# Reshaping a two-helix minibinder against an Actinomycetes hydrolase

The target is a putative hydrolase from Actinomycetes, and the binder is a 75-residue minibinder with two helices. Structures and binding outcomes alike are computed by a predictive model; none is measured.

Target sequence: MDERLPAGLRAVVFDVGETLVDESRMWAERALDAGTTPFTLMGMLGALIERDEDHRQIWQQLGMAVPPSTPPITSVDLYPDAVGCLRAARAAGFVVGIAGNQPAGAVAGLRSLGVDADFVASSAGWQVAKPSPEFFERVVQASGAAPAEVLYVGDRLDNDIVPADAAGLRTAFLRRGPWGHIHGNRPQVSVADVRLYSLDELAEMLTRYARD

Starting binder sequence: GMSEEELERMLRSFVLEMGFYLVRFLERRARRRAAGDDDDDDDDDDEDEEFFRQAQEGMRQMLRLLARAAFGLPP

In silico complex, binder last:
Amino acid sequence: MDERLPAGLRAVVFDVGETLVDESRMWAERALDAGTTPFTLMGMLGALIERDEDHRQIWQQLGMAVPPSTPPITSVDLYPDAVGCLRAARAAGFVVGIAGNQPAGAVAGLRSLGVDADFVASSAGWQVAKPSPEFFERVVQASGAAPAEVLYVGDRLDNDIVPADAAGLRTAFLRRGPWGHIHGNRPQVSVADVRLYSLDELAEMLTRYARD
Amino acid sequence: GMSEEELERMLRSFVLEMGFYLVRFLERRARRRAAGDDDDDDDDDDEDEEFFRQAQEGMRQMLRLLARAAFGLPP
Repeated sequence: MDERLPAGLRAVVFDVGETLVDESRMWAERALDAGTTPFTLMGMLGALIERDEDHRQIWQQLGMAVPPSTPPITSVDLYPDAVGCLRAARAAGFVVGIAGNQPAGAVAGLRSLGVDADFVASSAGWQVAKPSPEFFERVVQASGAAPAEVLYVGDRLDNDIVPADAAGLRTAFLRRGPWGHIHGNRPQVSVADVRLYSLDELAEMLTRYARD
Repeated sequence: GMSEEELERMLRSFVLEMGFYLVRFLERRARRRAAGDDDDDDDDDDEDEEFFRQAQEGMRQMLRLLARAAFGLPP
């Protein structure tokens, strides 16, 4: 594997879902609340992602009412390599950000879990969401760097990689979770500057980048 | 109609994400047990039985999707 970070980076900004947060428990709770099983729900999610359909259609396609709420993020939901990667980015001298399509309460939730970042933002708080170019303009503004100096790390080609690239940011595609698994087989992965299987890989690259 | 290649990709993605949930569930369970939170064996047995039941239903839904796609059968 000969993946390398692009030159000139000053900031690293992470998506939330399936980048820092393993959403499988939260999906499982929603499945059970709706009267189905997590296996059925996750399988249908995979099918929808494969067809490029809006995952929010899952409840209608299962013939179920939308569960009234999404469970909050808890400490057991953080991927094991998330905190280490955030720390490695900070130690390497980058501005570290977290920004994703999240409800208003998610910022306070992430901070309560001890997540170390220079800024933490949600689409609800910014009143603008991915894949809108305006979302990535806010990421650049919050980073205090030029667009090409910001690395956006995410798991979805459609919401993270392609739109961030179009806005002039550098991108890292993380091949994990439902979108990462399925999108990782798409030719559009070539848009990403870096392709990763884990945040441990990114942490190592960030450490090397600071030495070079 | 869905082509054979589209059907195969959809079913692979369906099965892949069911497997993803299985792995995540087992990893969370293993971490919980390593932390010493499991001093009530009855709760663990109920969780295992419910997990098994959920997995059986997921497999049944997969087989129904296969039957519909392969033979044009209603849900």

In the starting design, helix 1 of the binder supplies most of the interface. R9 forms a salt bridge with the target's E50, and S13 hydrogen-bonds to that same residue. F14 touches the target's G43 and M44, while E17 hydrogen-bonds to H181. Further along, F20 and Y21 meet a largely nonpolar surface that includes M42, and R24 and R28 face acidic residues, D22 among them. Helix 2 lies mainly along the target's T37 to M44, through residues such as F51, Q54, Q61 and L65.

Each round makes one or two swaps in the best design so far. A swap is kept only if the predicted binding improves.

## 1. R to M at position 28

R to M at position 28, on helix 1, appears to impair binding to the target in the model, so the starting design stays in place. R28 forms salt bridges with the target's D22 and D77, and its side chain hydrogen-bonds to the backbone of D22 and V76. M28 has no reliably predicted position. The likely cost is the lost positive charge, which methionine cannot replace beside two acids.

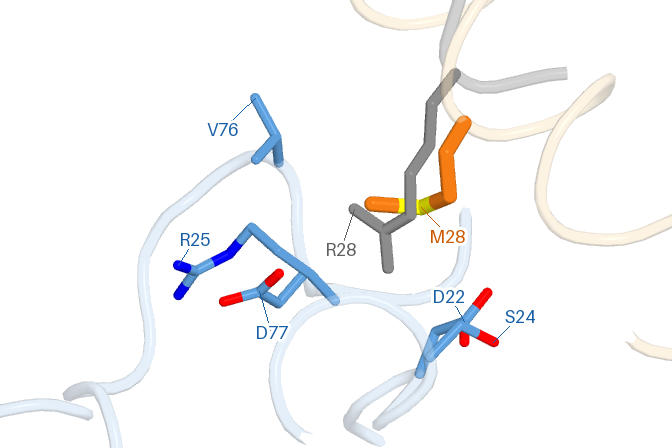
Close-up of R to M at position 28, with the old side chain in gray, the new one in orange and target residues D22, S24, R25, V76 and D77 in blue. These views use one predicted model apiece and draw its polar contacts as dashes; the text counts only contacts that most of the models share.

## 2. E to A at position 17

E to A at position 17, mid-helix 1, was evaluated for its effect on binding to the target, and the predicted call is favorable. It becomes the best design so far. E17 touches the target's M42, G46 and P178 and hydrogen-bonds to H181; A17 keeps only M42. Nearby, L16 gains I182 and M18 gains G43, though F20 loses H181. Perhaps a small nonpolar residue simply suits the space beside M42 better than a charged one.

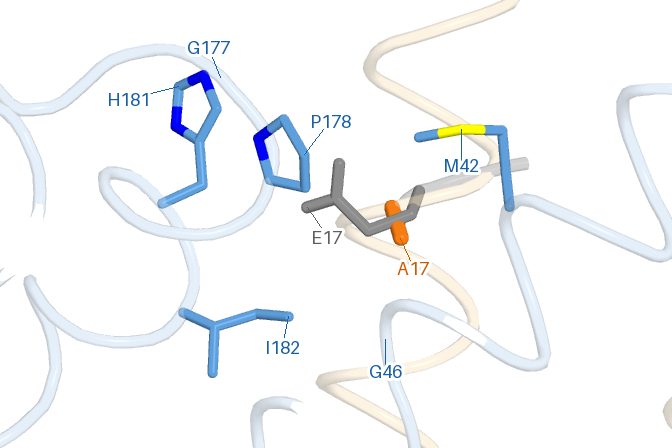
Close-up of E to A at position 17, near target residues M42, G46, P178 and H181.

## 3. Q to H at position 54

Carrying Q to H at position 54, on helix 2, the binder is predicted to attach to the target less firmly. The swap is dropped. Both side chains touch the target's T37 and P38, and the only recorded loss is elsewhere, where F20 leaves S24. These contacts do not really explain the result.

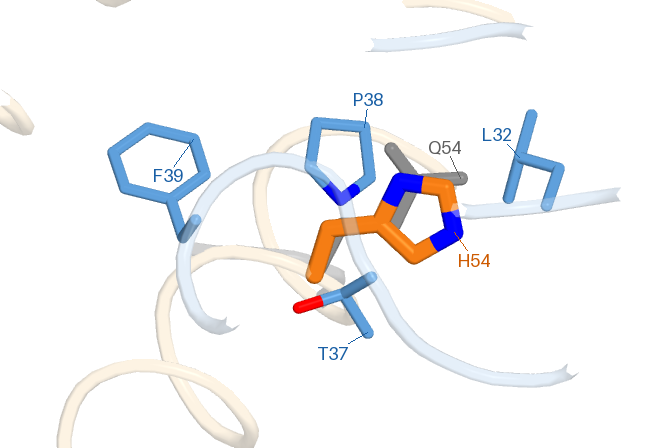
Close-up of Q to H at position 54, near target residues L32, T37, P38 and F39.

## 4. Y to F at position 21

On this prediction, Y to F at position 21, on helix 1, would make binding much weaker, so Y21 stays. The swap removes a single hydroxyl group, and F21 touches the same target residues as before: S24, A28, P38, F39 and M42. The contacts therefore leave the size of the drop unexplained. The lost polarity of the hydroxyl may matter, but no hydrogen bond is seen there.

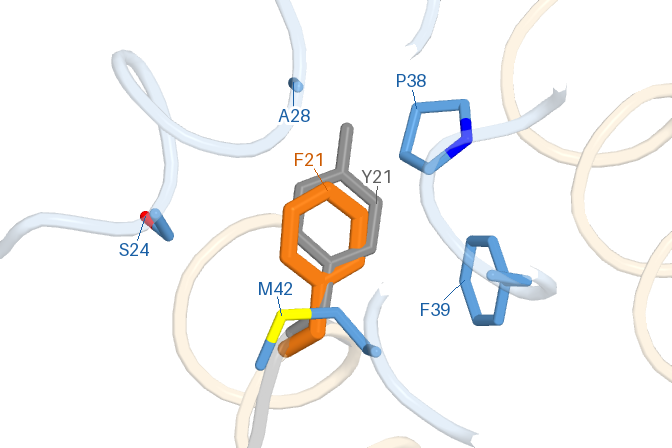
Close-up of Y to F at position 21, near target residues S24, A28, P38, F39 and M42.

## 5. F to V at position 14

Consider F to V at position 14, on helix 1, which tends to improve binding in the model. It joins E17A in the best design so far. F14 touches the target's G43; V14 touches G43 and also A47. These are small target residues, and a compact nonpolar side chain may fit against them better than a bulky ring.

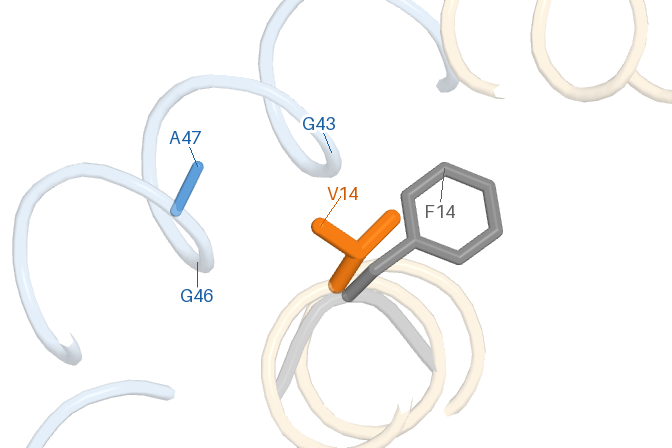
Close-up of F to V at position 14, near target residues G43, G46 and A47.

## 6. F to D at position 20 and L to F at position 65

Together, F to D at position 20 and L to F at position 65 appear to improve binding to the target, by the model's estimate. Both are carried forward. On helix 1, F20 touches the target's E18, S24, M42, G177 and P178, whereas D20 touches G177 and H181 and hydrogen-bonds to H181. On helix 2, L65 only grazes M44, while F65 rests on M44 and A47. R24 also gains a salt bridge with E18. A polar partner for H181 and a larger nonpolar surface near M44 could both help, but this round cannot divide the credit.

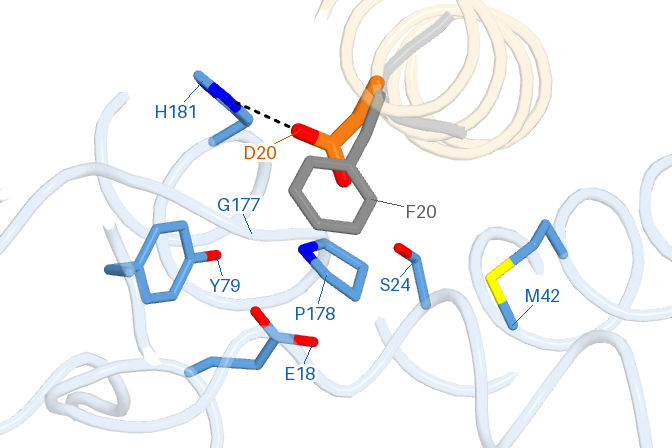
Close-up of F to D at position 20, near target residues E18, M42, G177, P178 and H181.

## 7. Q to H at position 54 and A to R at position 55

The pair Q to H at position 54 and A to R at position 55, neighbors on helix 2, was evaluated for its effect on binding to the target, and the predicted call is unfavorable. Neither is kept. H54 still touches the target's T37 and P38, and R55 still touches F39, as A55 does. The contacts give no clear reason, and the share due to R55 is unknown.

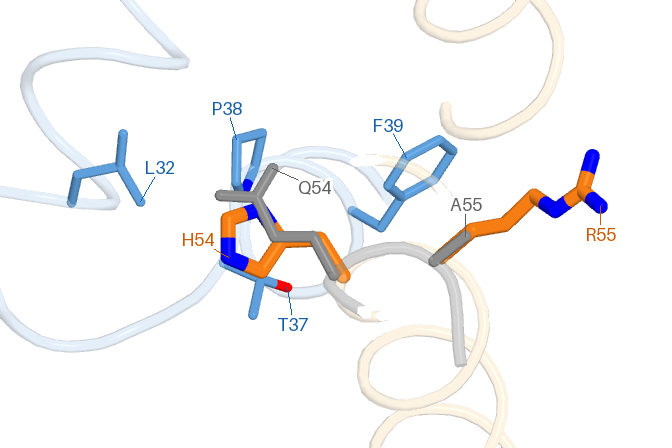
Close-up of Q to H at position 54 and A to R at position 55, near target residues L32, T37, P38 and F39.

## 8. F to A at position 71

Carrying F to A at position 71, near the end of helix 2, the binder is predicted to attach to the target with about equal firmness. The best design so far keeps F71. Neither side chain has a lasting contact with the target, which fits the lack of change.

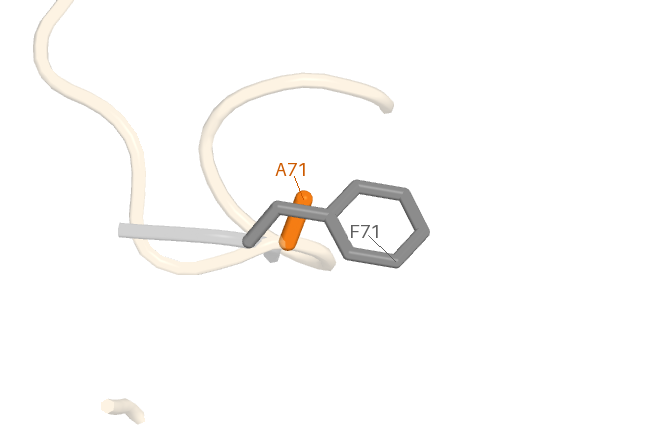
Close-up of F to A at position 71, where no target residue is close enough to be drawn.

## 9. V to P at position 14

On this prediction, V to P at position 14 would make binding much weaker, and V14 stays. P14 still touches the target's G43 and A47, and adds G46. However, M10, earlier on the same helix, loses A47, E50 and R51. Proline fits poorly within a helix, so a disturbed helix 1 is the probable cause.

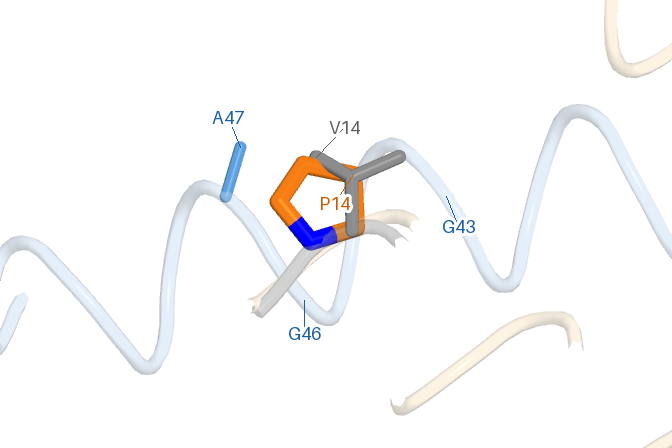
Close-up of V to P at position 14, near target residues G43, G46 and A47.

## 10. R to Y at position 24

Consider R to Y at position 24, on helix 1, which tends to leave predicted binding about the same. R24 is retained. It forms salt bridges with the target's E18 and D22 and hydrogen-bonds to Y79. Y24 gives these up but still touches D22 and S24, and adds R25. Its aromatic surface may make up for the lost charge.

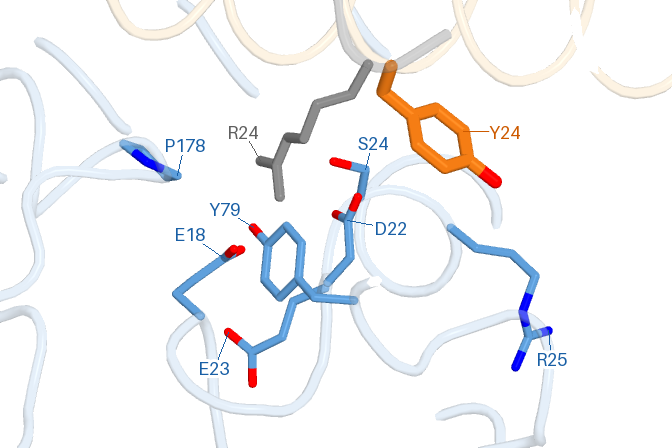
Close-up of R to Y at position 24, near target residues E18, D22, S24, R25 and Y79.

## 11. M to L at position 10 and R to Q at position 24

Together, M to L at position 10 and R to Q at position 24 appear to have almost no effect on binding to the target in the model. The best design so far is unchanged. L10 keeps the target's A47 and E50 but loses R51. Q24 keeps D22 and S24 without the salt bridges or the hydrogen bond to Y79. Both swaps preserve some of the original character, one nonpolar and the other polar, which may be why little changes.

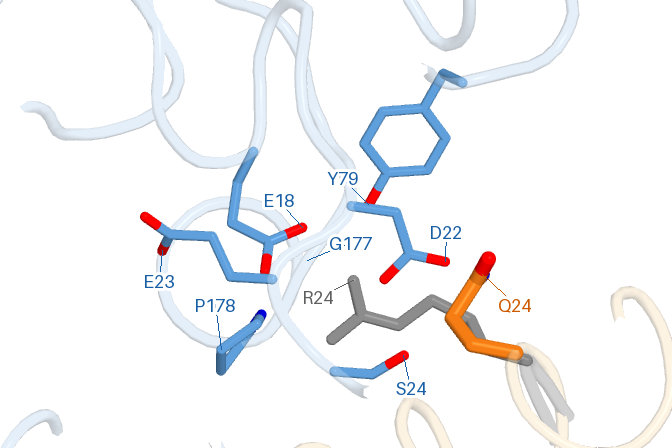
Close-up of R to Q at position 24, near target residues E18, D22, S24 and Y79.

## 12. A to R at position 55 and E to Q at position 57

The pair A to R at position 55 and E to Q at position 57, on helix 2, was evaluated for its effect on binding to the target, and the predicted call is unfavorable. Both are dropped. The target's F39 is still touched by residue 55 and T37 by residue 57, so the contacts do not explain the loss or assign it to either swap.

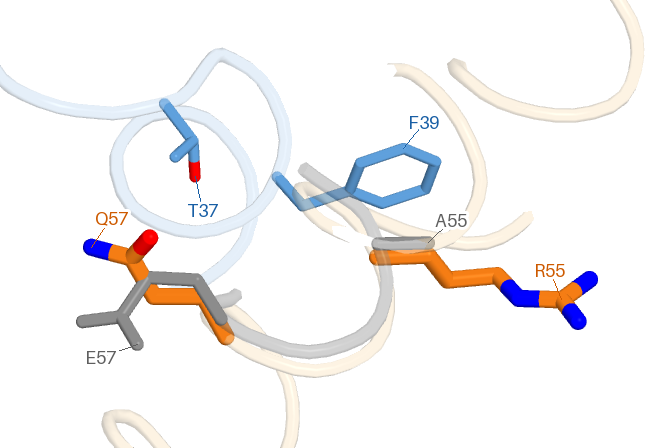
Close-up of A to R at position 55 and E to Q at position 57, near target residues T37 and F39.

## 13. M to K at position 18 and E to P at position 57

Carrying M to K at position 18 and E to P at position 57, the binder is predicted to attach to the target far less firmly. Neither is kept. M18, on helix 1, touches the target's F39 and G43, and E57, on helix 2, touches T37; neither replacement has a reliable predicted position. A charge placed against F39 and a proline within a helix are both plausible faults, and they cannot be separated here.

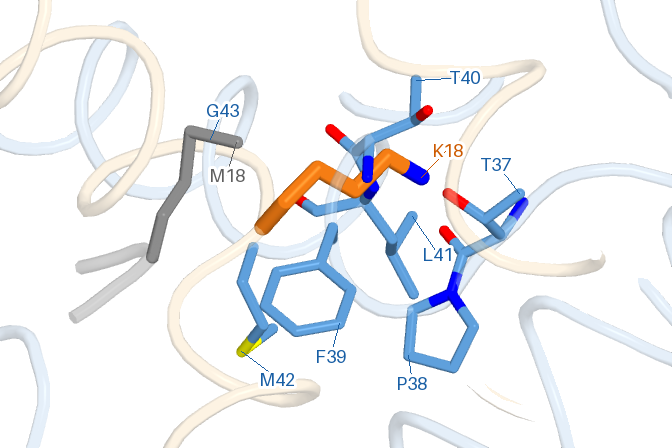
Close-up of M to K at position 18, laid onto the earlier design's pose, near target residues F39, M42 and G43.

## 14. M to R at position 62

On this prediction, M to R at position 62, on helix 2, would make binding far weaker, so M62 stays. M62 touches the target's G43 and M44, while R62 cannot be placed with confidence. A likely reason is that a large, charged side chain is a poor match for this nonpolar patch.

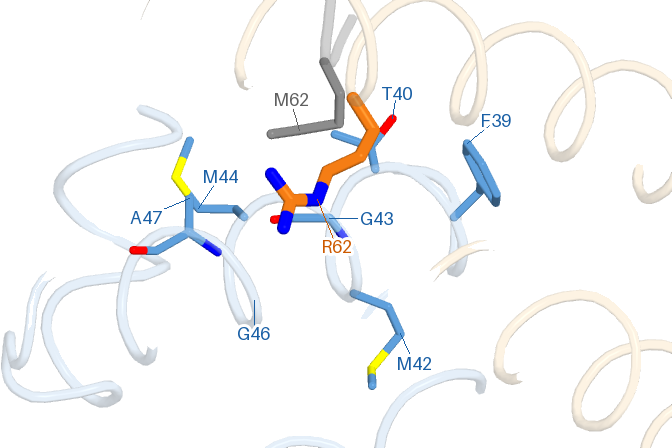
Close-up of M to R at position 62, near target residues G43, M44 and A47.

## 15. Q to D at position 61

Consider Q to D at position 61, on helix 2, which tends to leave predicted binding about the same. Q61 is retained. Q61 touches the target's T40; D61 does too, and adds a hydrogen bond to it. Both side chains are polar, which probably suits the threonine either way.

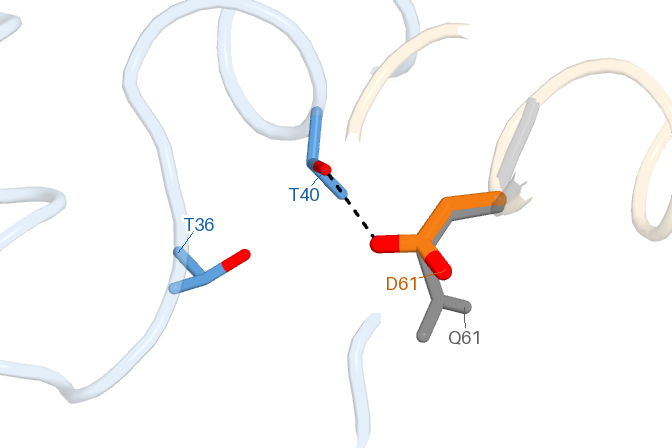
Close-up of Q to D at position 61, near target residues T36 and T40.

## 16. V to S at position 14

V to S at position 14 appears to impair binding to the target in the model, and V14 stays once more. S14 gains a hydrogen bond to the backbone of the target's G43 but loses A47. M10 also loses E50, and F65 loses A47. The new hydrogen bond seems not to repay the lost nonpolar contact.

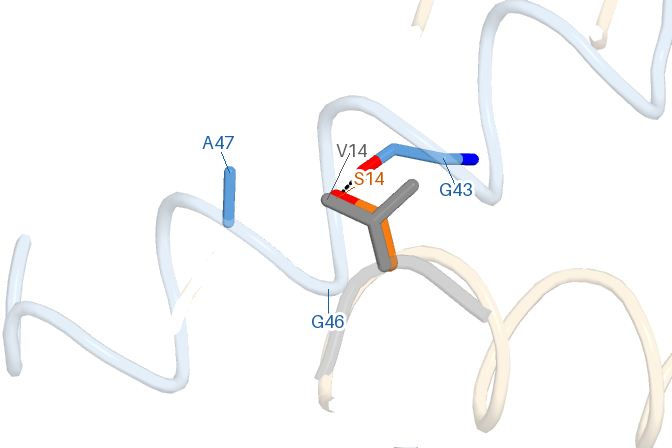
Close-up of V to S at position 14, near target residues G43, G46 and A47.

## 17. S to T at position 13 and R to A at position 24

The pair S to T at position 13 and R to A at position 24, on helix 1, was evaluated for its effect on binding to the target, and the predicted call is unfavorable. Neither is kept. T13 still touches the target's E50 and I182 but loses the hydrogen bond to E50. A24 only grazes D22 and S24, without R24's salt bridges. Lost polar contacts at both positions may contribute, in unknown shares.

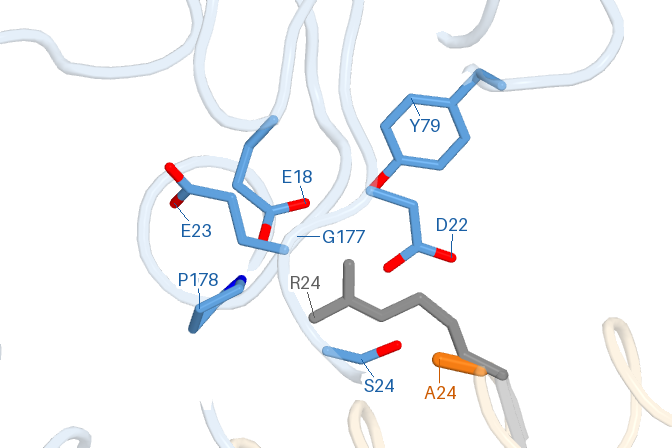
Close-up of R to A at position 24, near target residues E18, D22, S24 and Y79.

## The best design

The best design overall is the one reached in round 6. It differs from the start by F to V at position 14, E to A at position 17, F to D at position 20 and L to F at position 65, and its predicted binding is far stronger than the starting design's.

Final binder sequence: GMSEEELERMLRSVVLAMGDYLVRFLERRARRRAAGDDDDDDDDDDEDEEFFRQAQEGMRQMLRFLARAAFGLPP

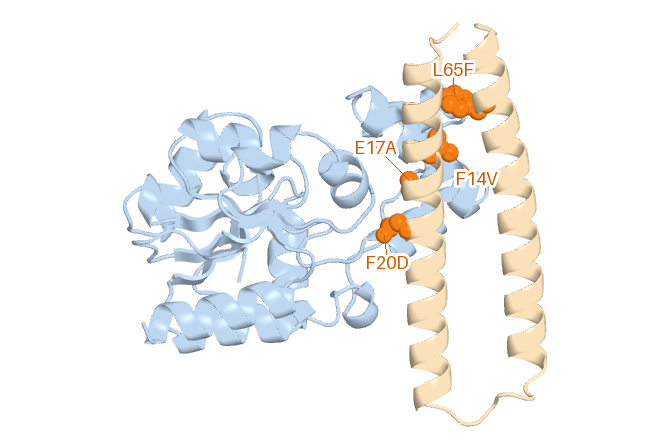
The whole final complex, with the target in pale blue, the binder in pale orange and the side chains that differ from the start as orange spheres.

## What this target wants from a binder

The predictions favor a helix 1 that changes character along its length. Near the target's G43 and A47, position 14 wants a compact nonpolar side chain: valine is preferred to phenylalanine, serine and proline. Position 17, beside M42, favors small alanine over glutamate, even at the cost of a hydrogen bond to H181. Position 21 should stay tyrosine, though the contacts do not show why. Position 28 wants arginine, facing D22 and D77.

Position 24 is more forgiving. Tyrosine is predicted to do about as well as arginine, as is glutamine alongside M10L. Alanine appears only in a losing pair, so its own effect is uncertain.

On helix 2, position 62 wants a nonpolar side chain against G43 and M44, not arginine. Phenylalanine at position 65 looks promising near M44 and A47, as does aspartate at position 20 near H181, but the two were tested only together. Glutamine is preferred to histidine at position 54. Positions 61 and 71 tolerate the swaps tried.

The predictions advise against proline at position 14, and against placing charge on the nonpolar patch around G43 and M44. Lysine at 18, proline at 57 and arginine at 55 also deserve caution, although each was seen only in a losing pair. A final lesson is that counting contacts is not enough: several swaps kept their contacts and still lost predicted binding.